The target is an Alba-like domain-containing DNA/RNA-binding protein from Nitrososphaerota.

Target sequence: MSYAMSALIQLTHSGEIIIKARGLSISRAVDVAEIVTKRLGNGAYDIKDIKIDTEKLGTGDEIRSVSTIDIVVAKK

Starting nanobody, numbered sequentially along its chain: QVQLVESGGALVQPGGSLRLSCAASGFSLRTGNSRWYRQAPGKEREWVAGMIGEIEIISYEDSVKGRFTISRDDARNTVYLQMNSLKPEDTAVYYCNVRDGGEYWGQGTQVTVSS

Predicted starting complex, target first:
Amino acid sequence: MSYAMSALIQLTHSGEIIIKARGLSISRAVDVAEIVTKRLGNGAYDIKDIKIDTEKLGTGDEIRSVSTIDIVVAKK
Amino acid sequence: QVQLVESGGALVQPGGSLRLSCAASGFSLRTGNSRWYRQAPGKEREWVAGMIGEIEIISYEDSVKGRFTISRDDARNTVYLQMNSLKPEDTAVYYCNVRDGGEYWGQGTQVTVSS
């Protein structure tokens, strides 16, 4: 089952979901949000908010930054 | 060989906070559908919150939105439920449920919100 179908099923049940992703998974999260709102949801759902941020991972001389995204999708 | 073990249930006053933990062994939580359910005395078990997959598709039951937060620690293979602004209506046995090929339940942990 694709993430887009899982998201849609959960949206119909709860009315709202939050899609969170980090790093290389961000493009998948955006794809899921777009598929649900533009293709599968019969126009019933919108992207309500998008928040982007940075998390730091590791310690000392191995600290690296990773981008994050939170996408709120909900009933219109 | 697969186990889910919940912990963190307690007696708290209204307005208080608790964090429930659900530690998994025998399989990884990272790609599964992790959920919290609760069952109050005399009521049917009801879904509270869920998290699906590696990109984390997160959802909440209406009465807990803004108060409860589901999260996962992949290094500890544990899913959490942070419960803030607790109300007497939140009193229940809380169950961890994971679906990933099979379906698994924890034993439940009692949360009691009473003044």
């Amino acid at each position: 089952m694709s993430y887009a179908m899982s998201a849609l099923i959960q949206l119909t049940h709860s009315g709202e979901i939050i899609i969170k992703a980090r790093g290389l998974s961000i493009s998948r999260a955006v794809d899921v949000a777009e598929i649900v709102t533009k293709r599968l949801g019969n126009g019933a759902y919108d992207i309500k908010d998008i928040k982007i941020d940075t998390e730091k991972l590791g310690t000392g001389d191995e600290i690296r930054s990773v981008s994050t995204i939170d996408i709120v999708v909900a009933k219109k | 060989q697969v186990q889910l073990v919940e912990s963190g249930g307690a007696l708290v006053q209204p307005g208080g906070s608790l964090r429930l933990s659900c530690a998994a062994s025998g399989f990884s939580l990272r790609t599964g559908n992790s959920r919290w359910y609760r069952q109050a005395p005399g009521k049917e078990r009801e879904w509270v919150a869920g998290m699906i997959g590696e990109i984390e598709i997160i959802s909440y039951e209406d009465s807990v939105k803004g108060r409860f937060t589901i999260s996962r620690d992949d290094a500890r293979n544990t899913v959490y439920l942070q419960m803030n602004s607790l109300k007497p209506e939140d009193t229940a046995v809380y169950y961890c449920n994971v679906r990933d090929g099979g379906e698994y339940w924890g034993q439940g942990t009692q949360v009691t919100v009473s003044s």

All structures and binding outcomes here are computer predictions, not measurements.

What does p.Ser59Leu do in the nanobody's CDR2 loop? The modelled interaction gets much weaker, and the starting design remains the incumbent. Ser59 hydrogen-bonds to the target's Gln10 and rests against it, whereas the variant finds no reliable binding position. Leucine is bulkier and has no hydroxyl, so it probably cannot reproduce this close polar contact.

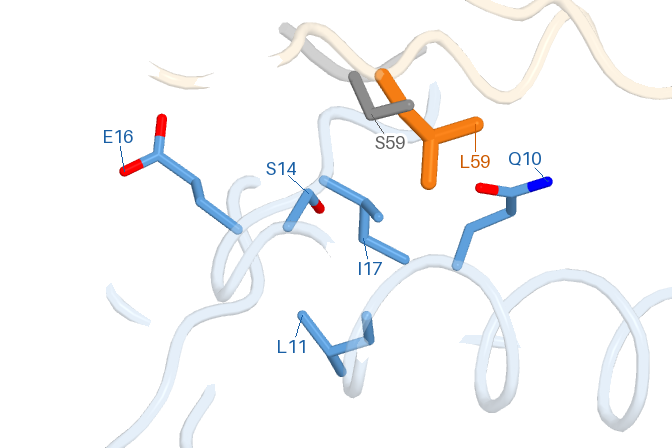
The p.Ser59Leu swap near target Gln10, Ser14 and Ile17, with the old side chain gray, the new one orange and target residues blue. The close-ups each come from a single predicted structure, whose polar contacts are dashed; the text counts only contacts that most of the models share.

How does p.Ile52Asn/p.Glu54Tyr/p.Ile58Tyr/p.Ser59Tyr, all in CDR2, fare? It makes the modelled interaction far weaker and is dropped. The original residues meet the target's Ser6, Tyr3, Ile18 and Lys20, and Gln10, but the variant cannot be placed with confidence. The added rings may crowd the interface, though no single swap can be blamed.

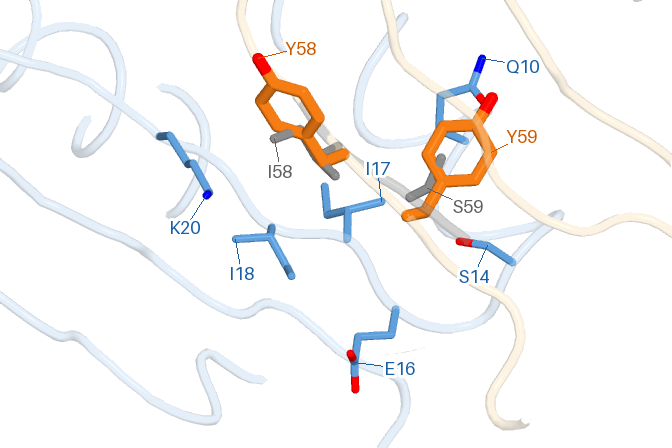
The p.Ile58Tyr/p.Ser59Tyr swaps near target Gln10, Ile18 and Lys20.

What follows from p.Glu56Ala in CDR2? The modelled interaction gets stronger, and this variant becomes the incumbent. Alanine gives up the salt bridge to the target's Arg22 but keeps the backbone hydrogen bond with its Lys20. The contacts do not explain the gain, but they suggest that the main chain matters more here than the charge.

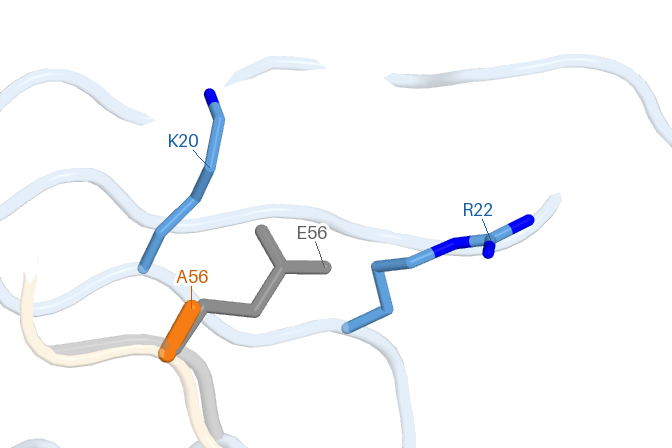
The p.Glu56Ala swap beside target Lys20 and Arg22.

What about p.Ile55Gly, next door? The modelled interaction weakens sharply, so Ile55 stays. Its side chain lies against the target's Tyr3, Ser25 and Arg28, and with glycine no dependable complex emerges. Losing that nonpolar bulk probably leaves the patch uncovered and may also loosen the loop.

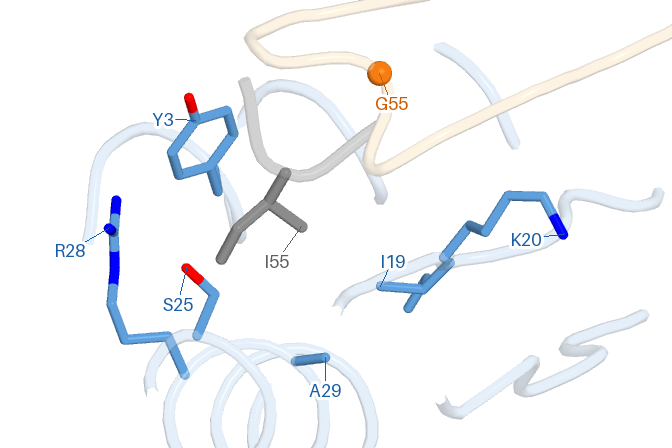
The p.Ile55Gly variant laid onto the incumbent's pose, near target Tyr3, Ser25 and Arg28.

How does p.Ile55Leu/p.Ala56Leu/p.Ile58Leu/p.Gly101Lys compare? The modelled interaction is much weaker, and the incumbent holds. Leu55 trades the target's Ser25 for its Ile19, Ala29 and Val32, while Leu56 and Leu58 keep their backbone bonds and touch its Lys20. Position 101, in CDR3, stays out of the interface. Contact is broader, so it does not account for the loss.

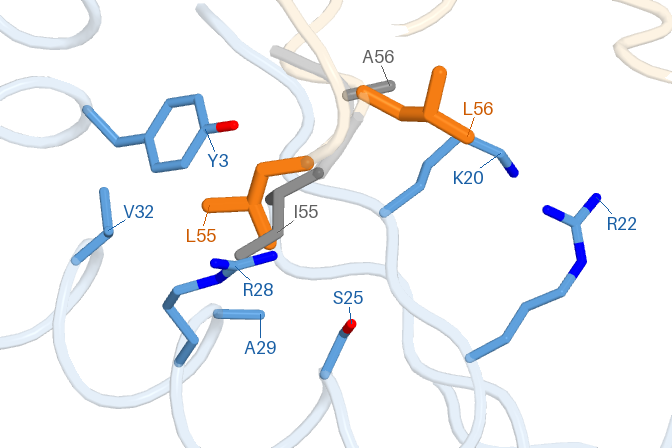
The p.Ile55Leu/p.Ala56Leu swaps among target Tyr3, Lys20, Arg28 and Val32.

What does p.Ile52Tyr do in CDR2? The modelled interaction is essentially unchanged, and the swap is not kept. Ile52 only grazes the target's Tyr3 and Gln10, whereas tyrosine leans on Gln10 and hydrogen-bonds to it. The binder's Ile57 also gains contact with Gln10, but its Ser59 no longer nestles there, so gains and losses may cancel.

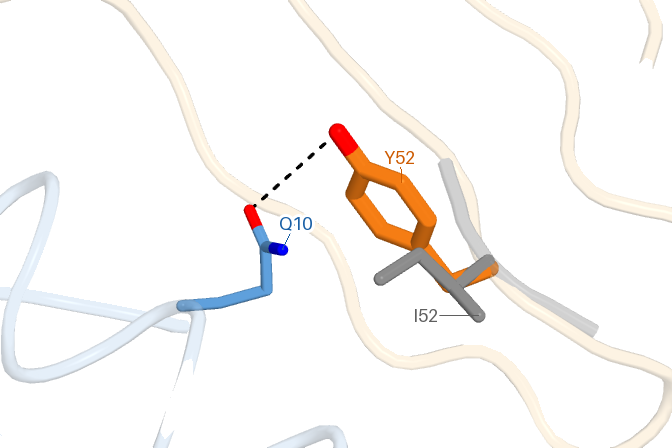
The p.Ile52Tyr swap beside target Gln10.

Where does p.Gly32Ala/p.Ile55Leu/p.Ala56Glu/p.Ile58Leu lead? It leads to a weaker modelled interaction and is set aside. Leu55 meets the target's Tyr3, Arg28 and Ala29, and Glu56 returns without its salt bridge. Leu58 keeps the old contacts, and CDR1 position 32 still has no steady ones. The binder's Lys65 even gains a salt bridge to target Glu16, leaving the decline unexplained.

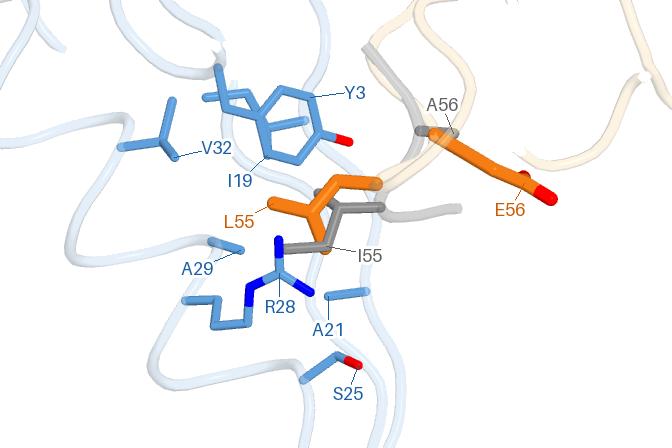
The p.Ile55Leu/p.Ala56Glu swaps near target Tyr3, Arg28 and Ala29.

What comes of p.Ile52Tyr/p.Ile55Val/p.Arg99Lys? The modelled interaction stays about level, and the incumbent remains. Tyr52 again bonds to the target's Gln10, while Val55 keeps its Tyr3 and Arg28 and exchanges its Ser25 for Ala29. CDR3 position 99 has no lasting contact either way. Valine, branched near the backbone like isoleucine, seems an adequate substitute.

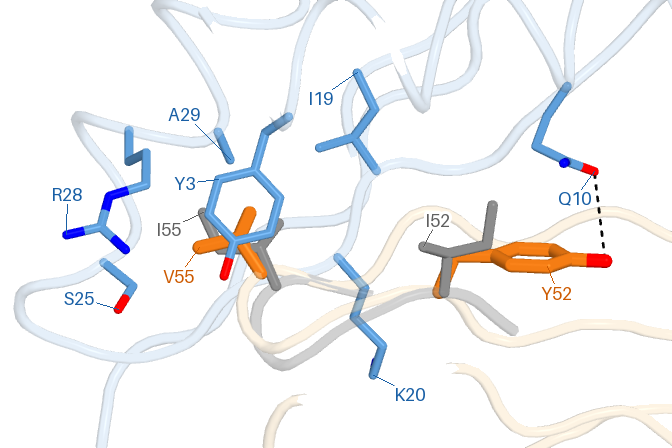
The p.Ile52Tyr/p.Ile55Val swaps near target Tyr3, Gln10, Arg28 and Ala29.

And p.Asn33Leu/p.Gly50Ser/p.Ile52Tyr/p.Ile55Val? The modelled interaction strengthens, and all four swaps pass into the new incumbent. Tyr52 now lies against the target's Tyr3 and Ser6 and hydrogen-bonds to the backbone of its Met1. Val55 adds a backbone bond to target Tyr3, and Ile57 one to target Gln10, which Ser50 in CDR2 brushes. Leu33 in CDR1 makes no steady contact. Since the swaps at 52 and 55 bring no gain in the previous variant, those at 33 or 50 may help seat the loop.

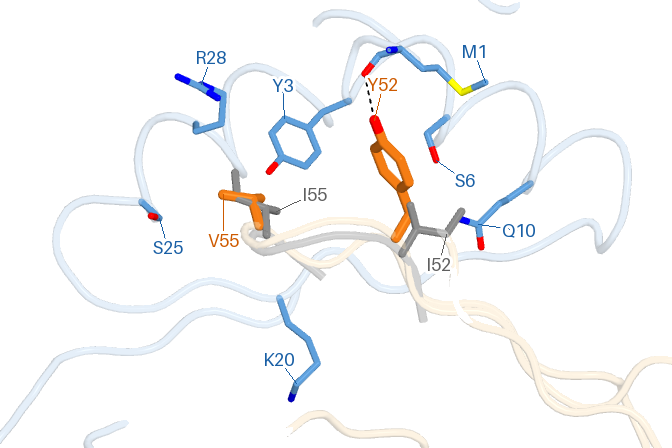
The p.Ile52Tyr/p.Ile55Val swaps near target Met1, Tyr3, Ser6 and Arg28.

What is the effect of p.Val55Ala? The modelled interaction gets far weaker, so valine stays. Alanine still touches the target's Arg28 but loses its Tyr3 and Ala29, and the binder's Ile57 loses its backbone bond to target Gln10. A lone methyl group appears too small for this site.

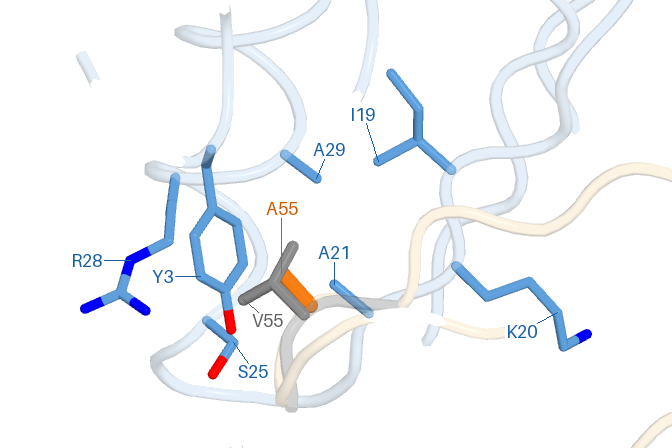
The p.Val55Ala swap among target Tyr3, Arg28 and Ala29.

How does p.Tyr52Leu/p.Glu54Met/p.Ala56Val/p.Ile58Asp turn out? With a much weaker modelled interaction and no trustworthy placement, it is discarded. The swaps remove Tyr52's ring and hydroxyl and put a charge where Ile58 bonds to the target's Ile18 and lies along its Lys20. Aspartate is poorly suited to strand pairing, which may contribute.

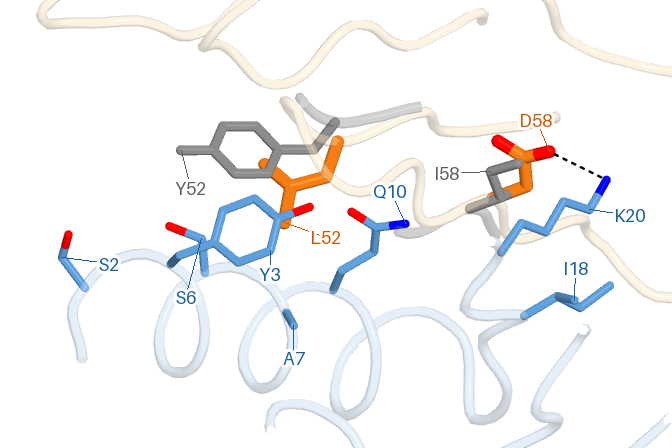
The p.Tyr52Leu/p.Ile58Asp swaps near target Tyr3, Ser6, Ile18 and Lys20.

What happens with p.Val55Met/p.Ile57Glu/p.Ile58Phe? The modelled interaction again weakens greatly, with no settled complex, and the incumbent stands. Ile57 normally sits among the target's Ala7, Gln10, Ile17 and Ile19. Burying a charge in that largely nonpolar spot is probably costly, though the larger side chains at 55 and 58 could also interfere.

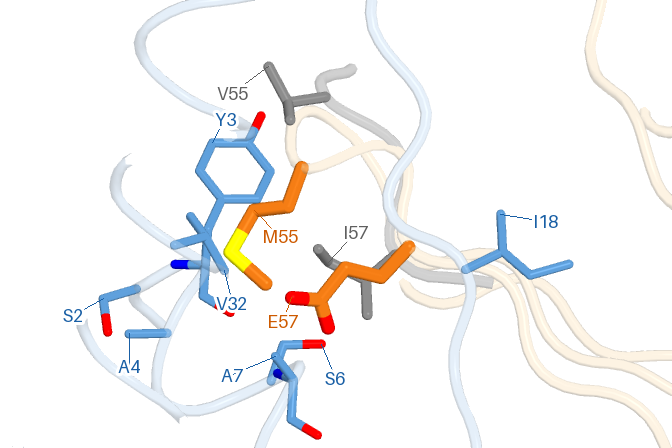
The p.Val55Met/p.Ile57Glu swaps, with the variant laid onto the incumbent's pose, near target Tyr3, Ala7 and Val32.

What does p.Ser28Ile/p.Ser50Thr/p.Asp100Gly bring? It brings a stronger modelled interaction and takes over as incumbent. Where Ser50 only skims the target's Gln10, Thr50 rests against it, plausibly through its extra methyl group. Positions 28 in CDR1 and 100 in CDR3 make no steady contact before or after, but indirect effects cannot be excluded.

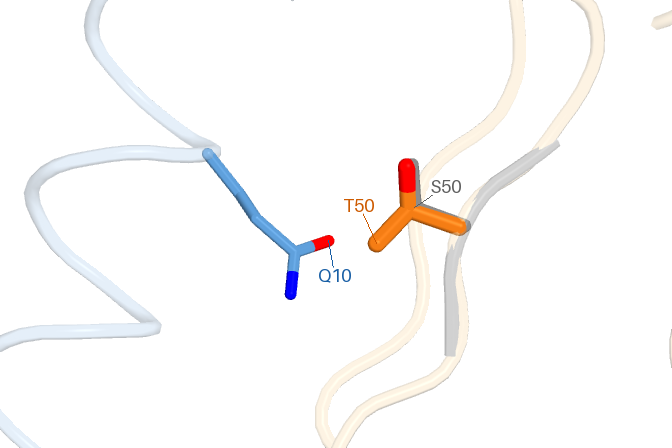
The p.Ser50Thr swap beside target Gln10.

How does p.Tyr52Gly/p.Ile57Val/p.Ser59Arg perform? The modelled interaction is far weaker, and the swaps are rejected. No convincing complex forms. The variant removes the ring covering the target's Met1, Tyr3 and Ser6, shortens the side chain facing its Ile17 and Ile19, and replaces the serine bonded to its Gln10. Any of these could matter.

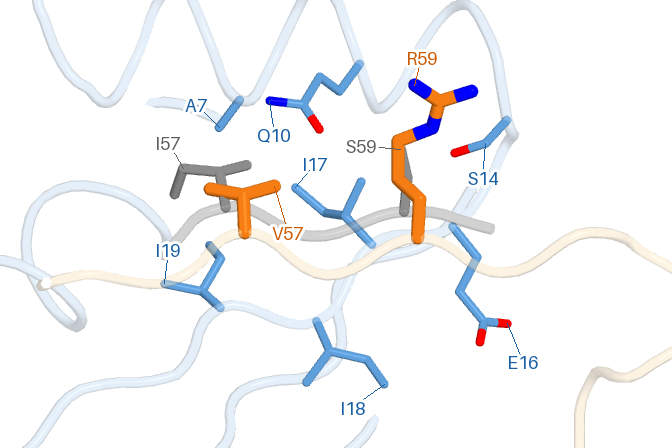
The p.Ile57Val/p.Ser59Arg swaps near target Gln10, Ile17 and Ile19.

What about p.Gly53Pro in CDR2? The modelled interaction gets much weaker, and glycine is retained. Gly53 hardly reaches the target's Tyr3, yet the proline variant has no reliable placement. Glycine permits backbone angles that proline forbids, so the likely cause is a distorted loop.

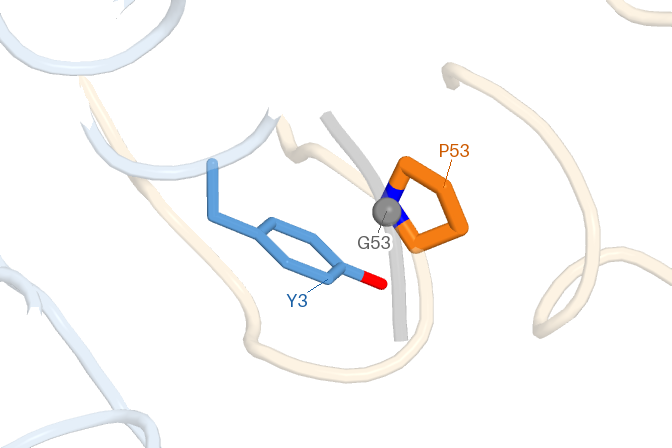
The p.Gly53Pro swap near target Tyr3.

What results from p.Tyr52Ile/p.Val55Ile/p.Ala56Gly? A much weaker modelled interaction leaves the incumbent in place. Ile52 meets the target's Ser6 and Gln10 but not its Met1 or Tyr3, and Ile55 loses its Ser25 and Ala29. Gly56 keeps the backbone bond to target Lys20. The binder's Thr50, Ile57 and Ser59 each lose a contact with target Gln10, suggesting that the loop shifts.

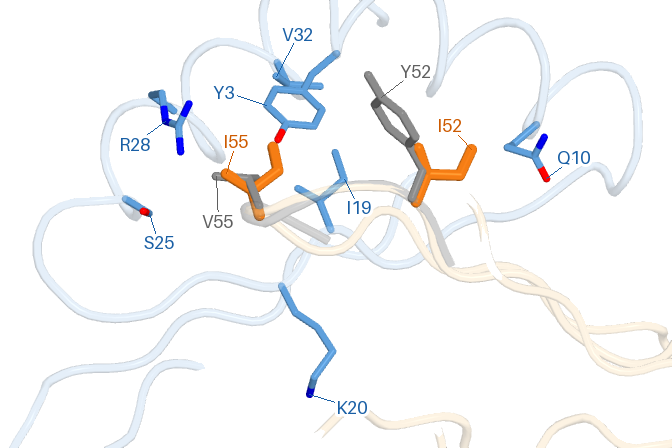
The p.Tyr52Ile/p.Val55Ile swaps near target Tyr3, Gln10 and Arg28.

How does p.Thr50Ser/p.Tyr52Gly/p.Ala56Ser fare? The modelled interaction weakens markedly, and nothing is carried forward. Ser56 still bonds to the backbone of target Lys20, but Gly52 has no steady contact and Ser50 scarcely reaches target Gln10. The binder's Glu54 loses its bond to target Tyr3, and Ser59 loosens its hold on Gln10. The smaller side chains at 50 and 52 probably leave gaps.

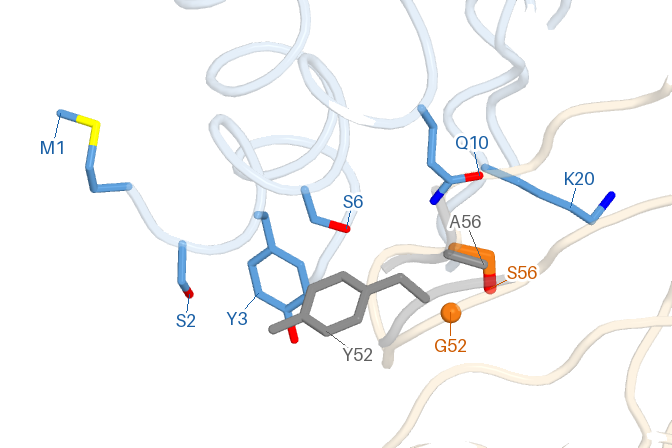
The p.Tyr52Gly/p.Ala56Ser swaps near target Met1, Tyr3, Ser6 and Lys20.

Where does p.Tyr52Phe/p.Gly53Pro/p.Val55Ala/p.Ser59Ala land? Its modelled interaction is far weaker, with no credible complex, so it is dropped. Positions 52 and 59 lose the hydroxyls that can bond to the target's Met1 and Gln10. Pro53 and Ala55 are each damaging alone, however, so the value of those hydroxyls cannot be judged here.

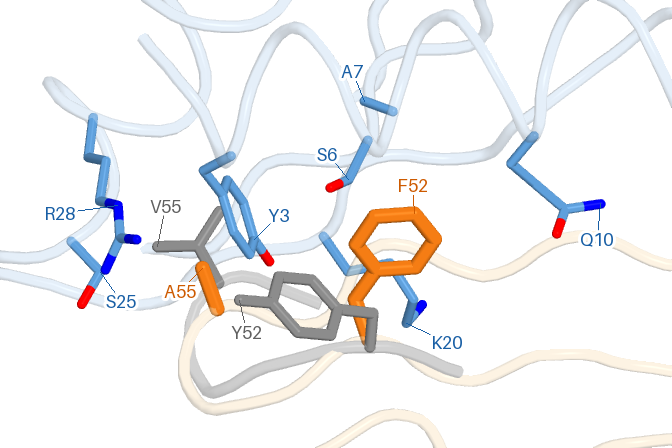
The p.Tyr52Phe/p.Val55Ala swaps near target Tyr3, Ser6 and Arg28.

What does p.Val55Gln do? The modelled interaction gets much weaker, and the incumbent stays. Valine fits among the target's Tyr3, Ser25, Arg28 and Ala29, whereas the glutamine variant cannot be positioned reliably. A longer, polar side chain seems ill suited to a site that rewards compact nonpolar contact.

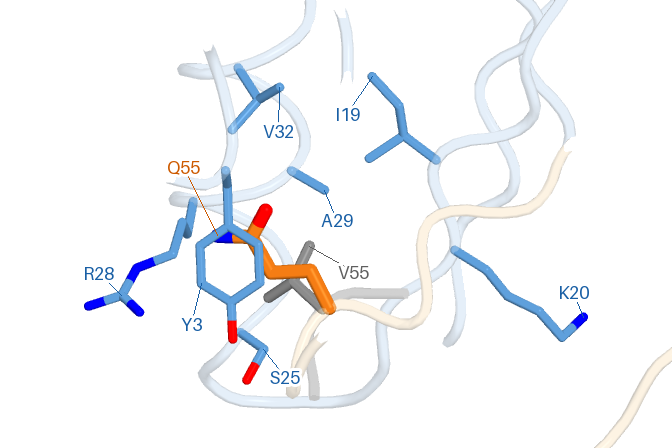
The p.Val55Gln variant laid onto the incumbent's pose, near target Tyr3, Ser25, Arg28 and Ala29.

Which design comes out best overall? It carries p.Ser28Ile/p.Asn33Leu/p.Gly50Thr/p.Ile52Tyr/p.Ile55Val/p.Glu56Ala/p.Asp100Gly. Its modelled interaction is far stronger than the starting design's, and its interface is predicted with confidence.

Final sequence: QVQLVESGGALVQPGGSLRLSCAASGFILRTGLSRWYRQAPGKEREWVATMYGEVAIISYEDSVKGRFTISRDDARNTVYLQMNSLKPEDTAVYYCNVRGGGEYWGQGTQVTVSS

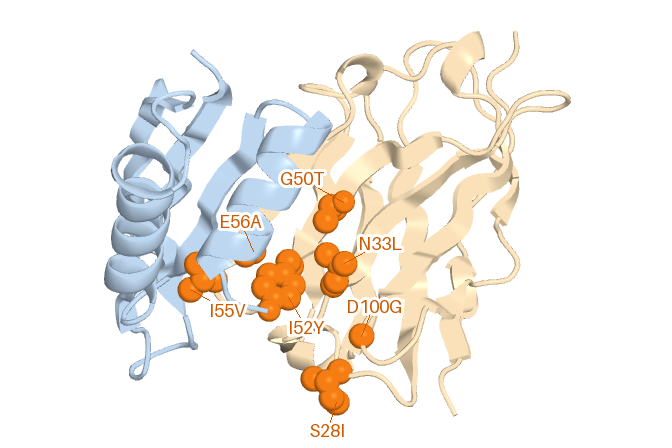
The whole final complex, with the target pale blue, the binder pale orange and side chains that differ from the start as orange spheres.

What, then, does this target want from a binder? The predictions favor an interface carried by CDR2, with framework Trp47 resting on the target's His13 and Ser14. The backbones of binder residues 56 and 58 pair with the target's strand at Lys20 and Ile18. Alanine is preferred to glutamate at 56, and isoleucine serves at 58. Position 55 needs a branched nonpolar side chain, valine or isoleucine, against target Tyr3 and Arg28, while Ile57 covers target Ala7, Ile17 and Ile19. Small hydroxyl-bearing residues, Thr50 and Ser59, suit target Gln10. Tyrosine at 52 is favored when it reaches target Met1, Tyr3 and Ser6, though it adds nothing as a lone swap.

The predictions argue against glycine, alanine or glutamine at 55, proline at 53 and leucine at 59. Less certainly, since these swaps come only in combinations, they also disfavor acidic residues at 57 or 58 and glycine at 52.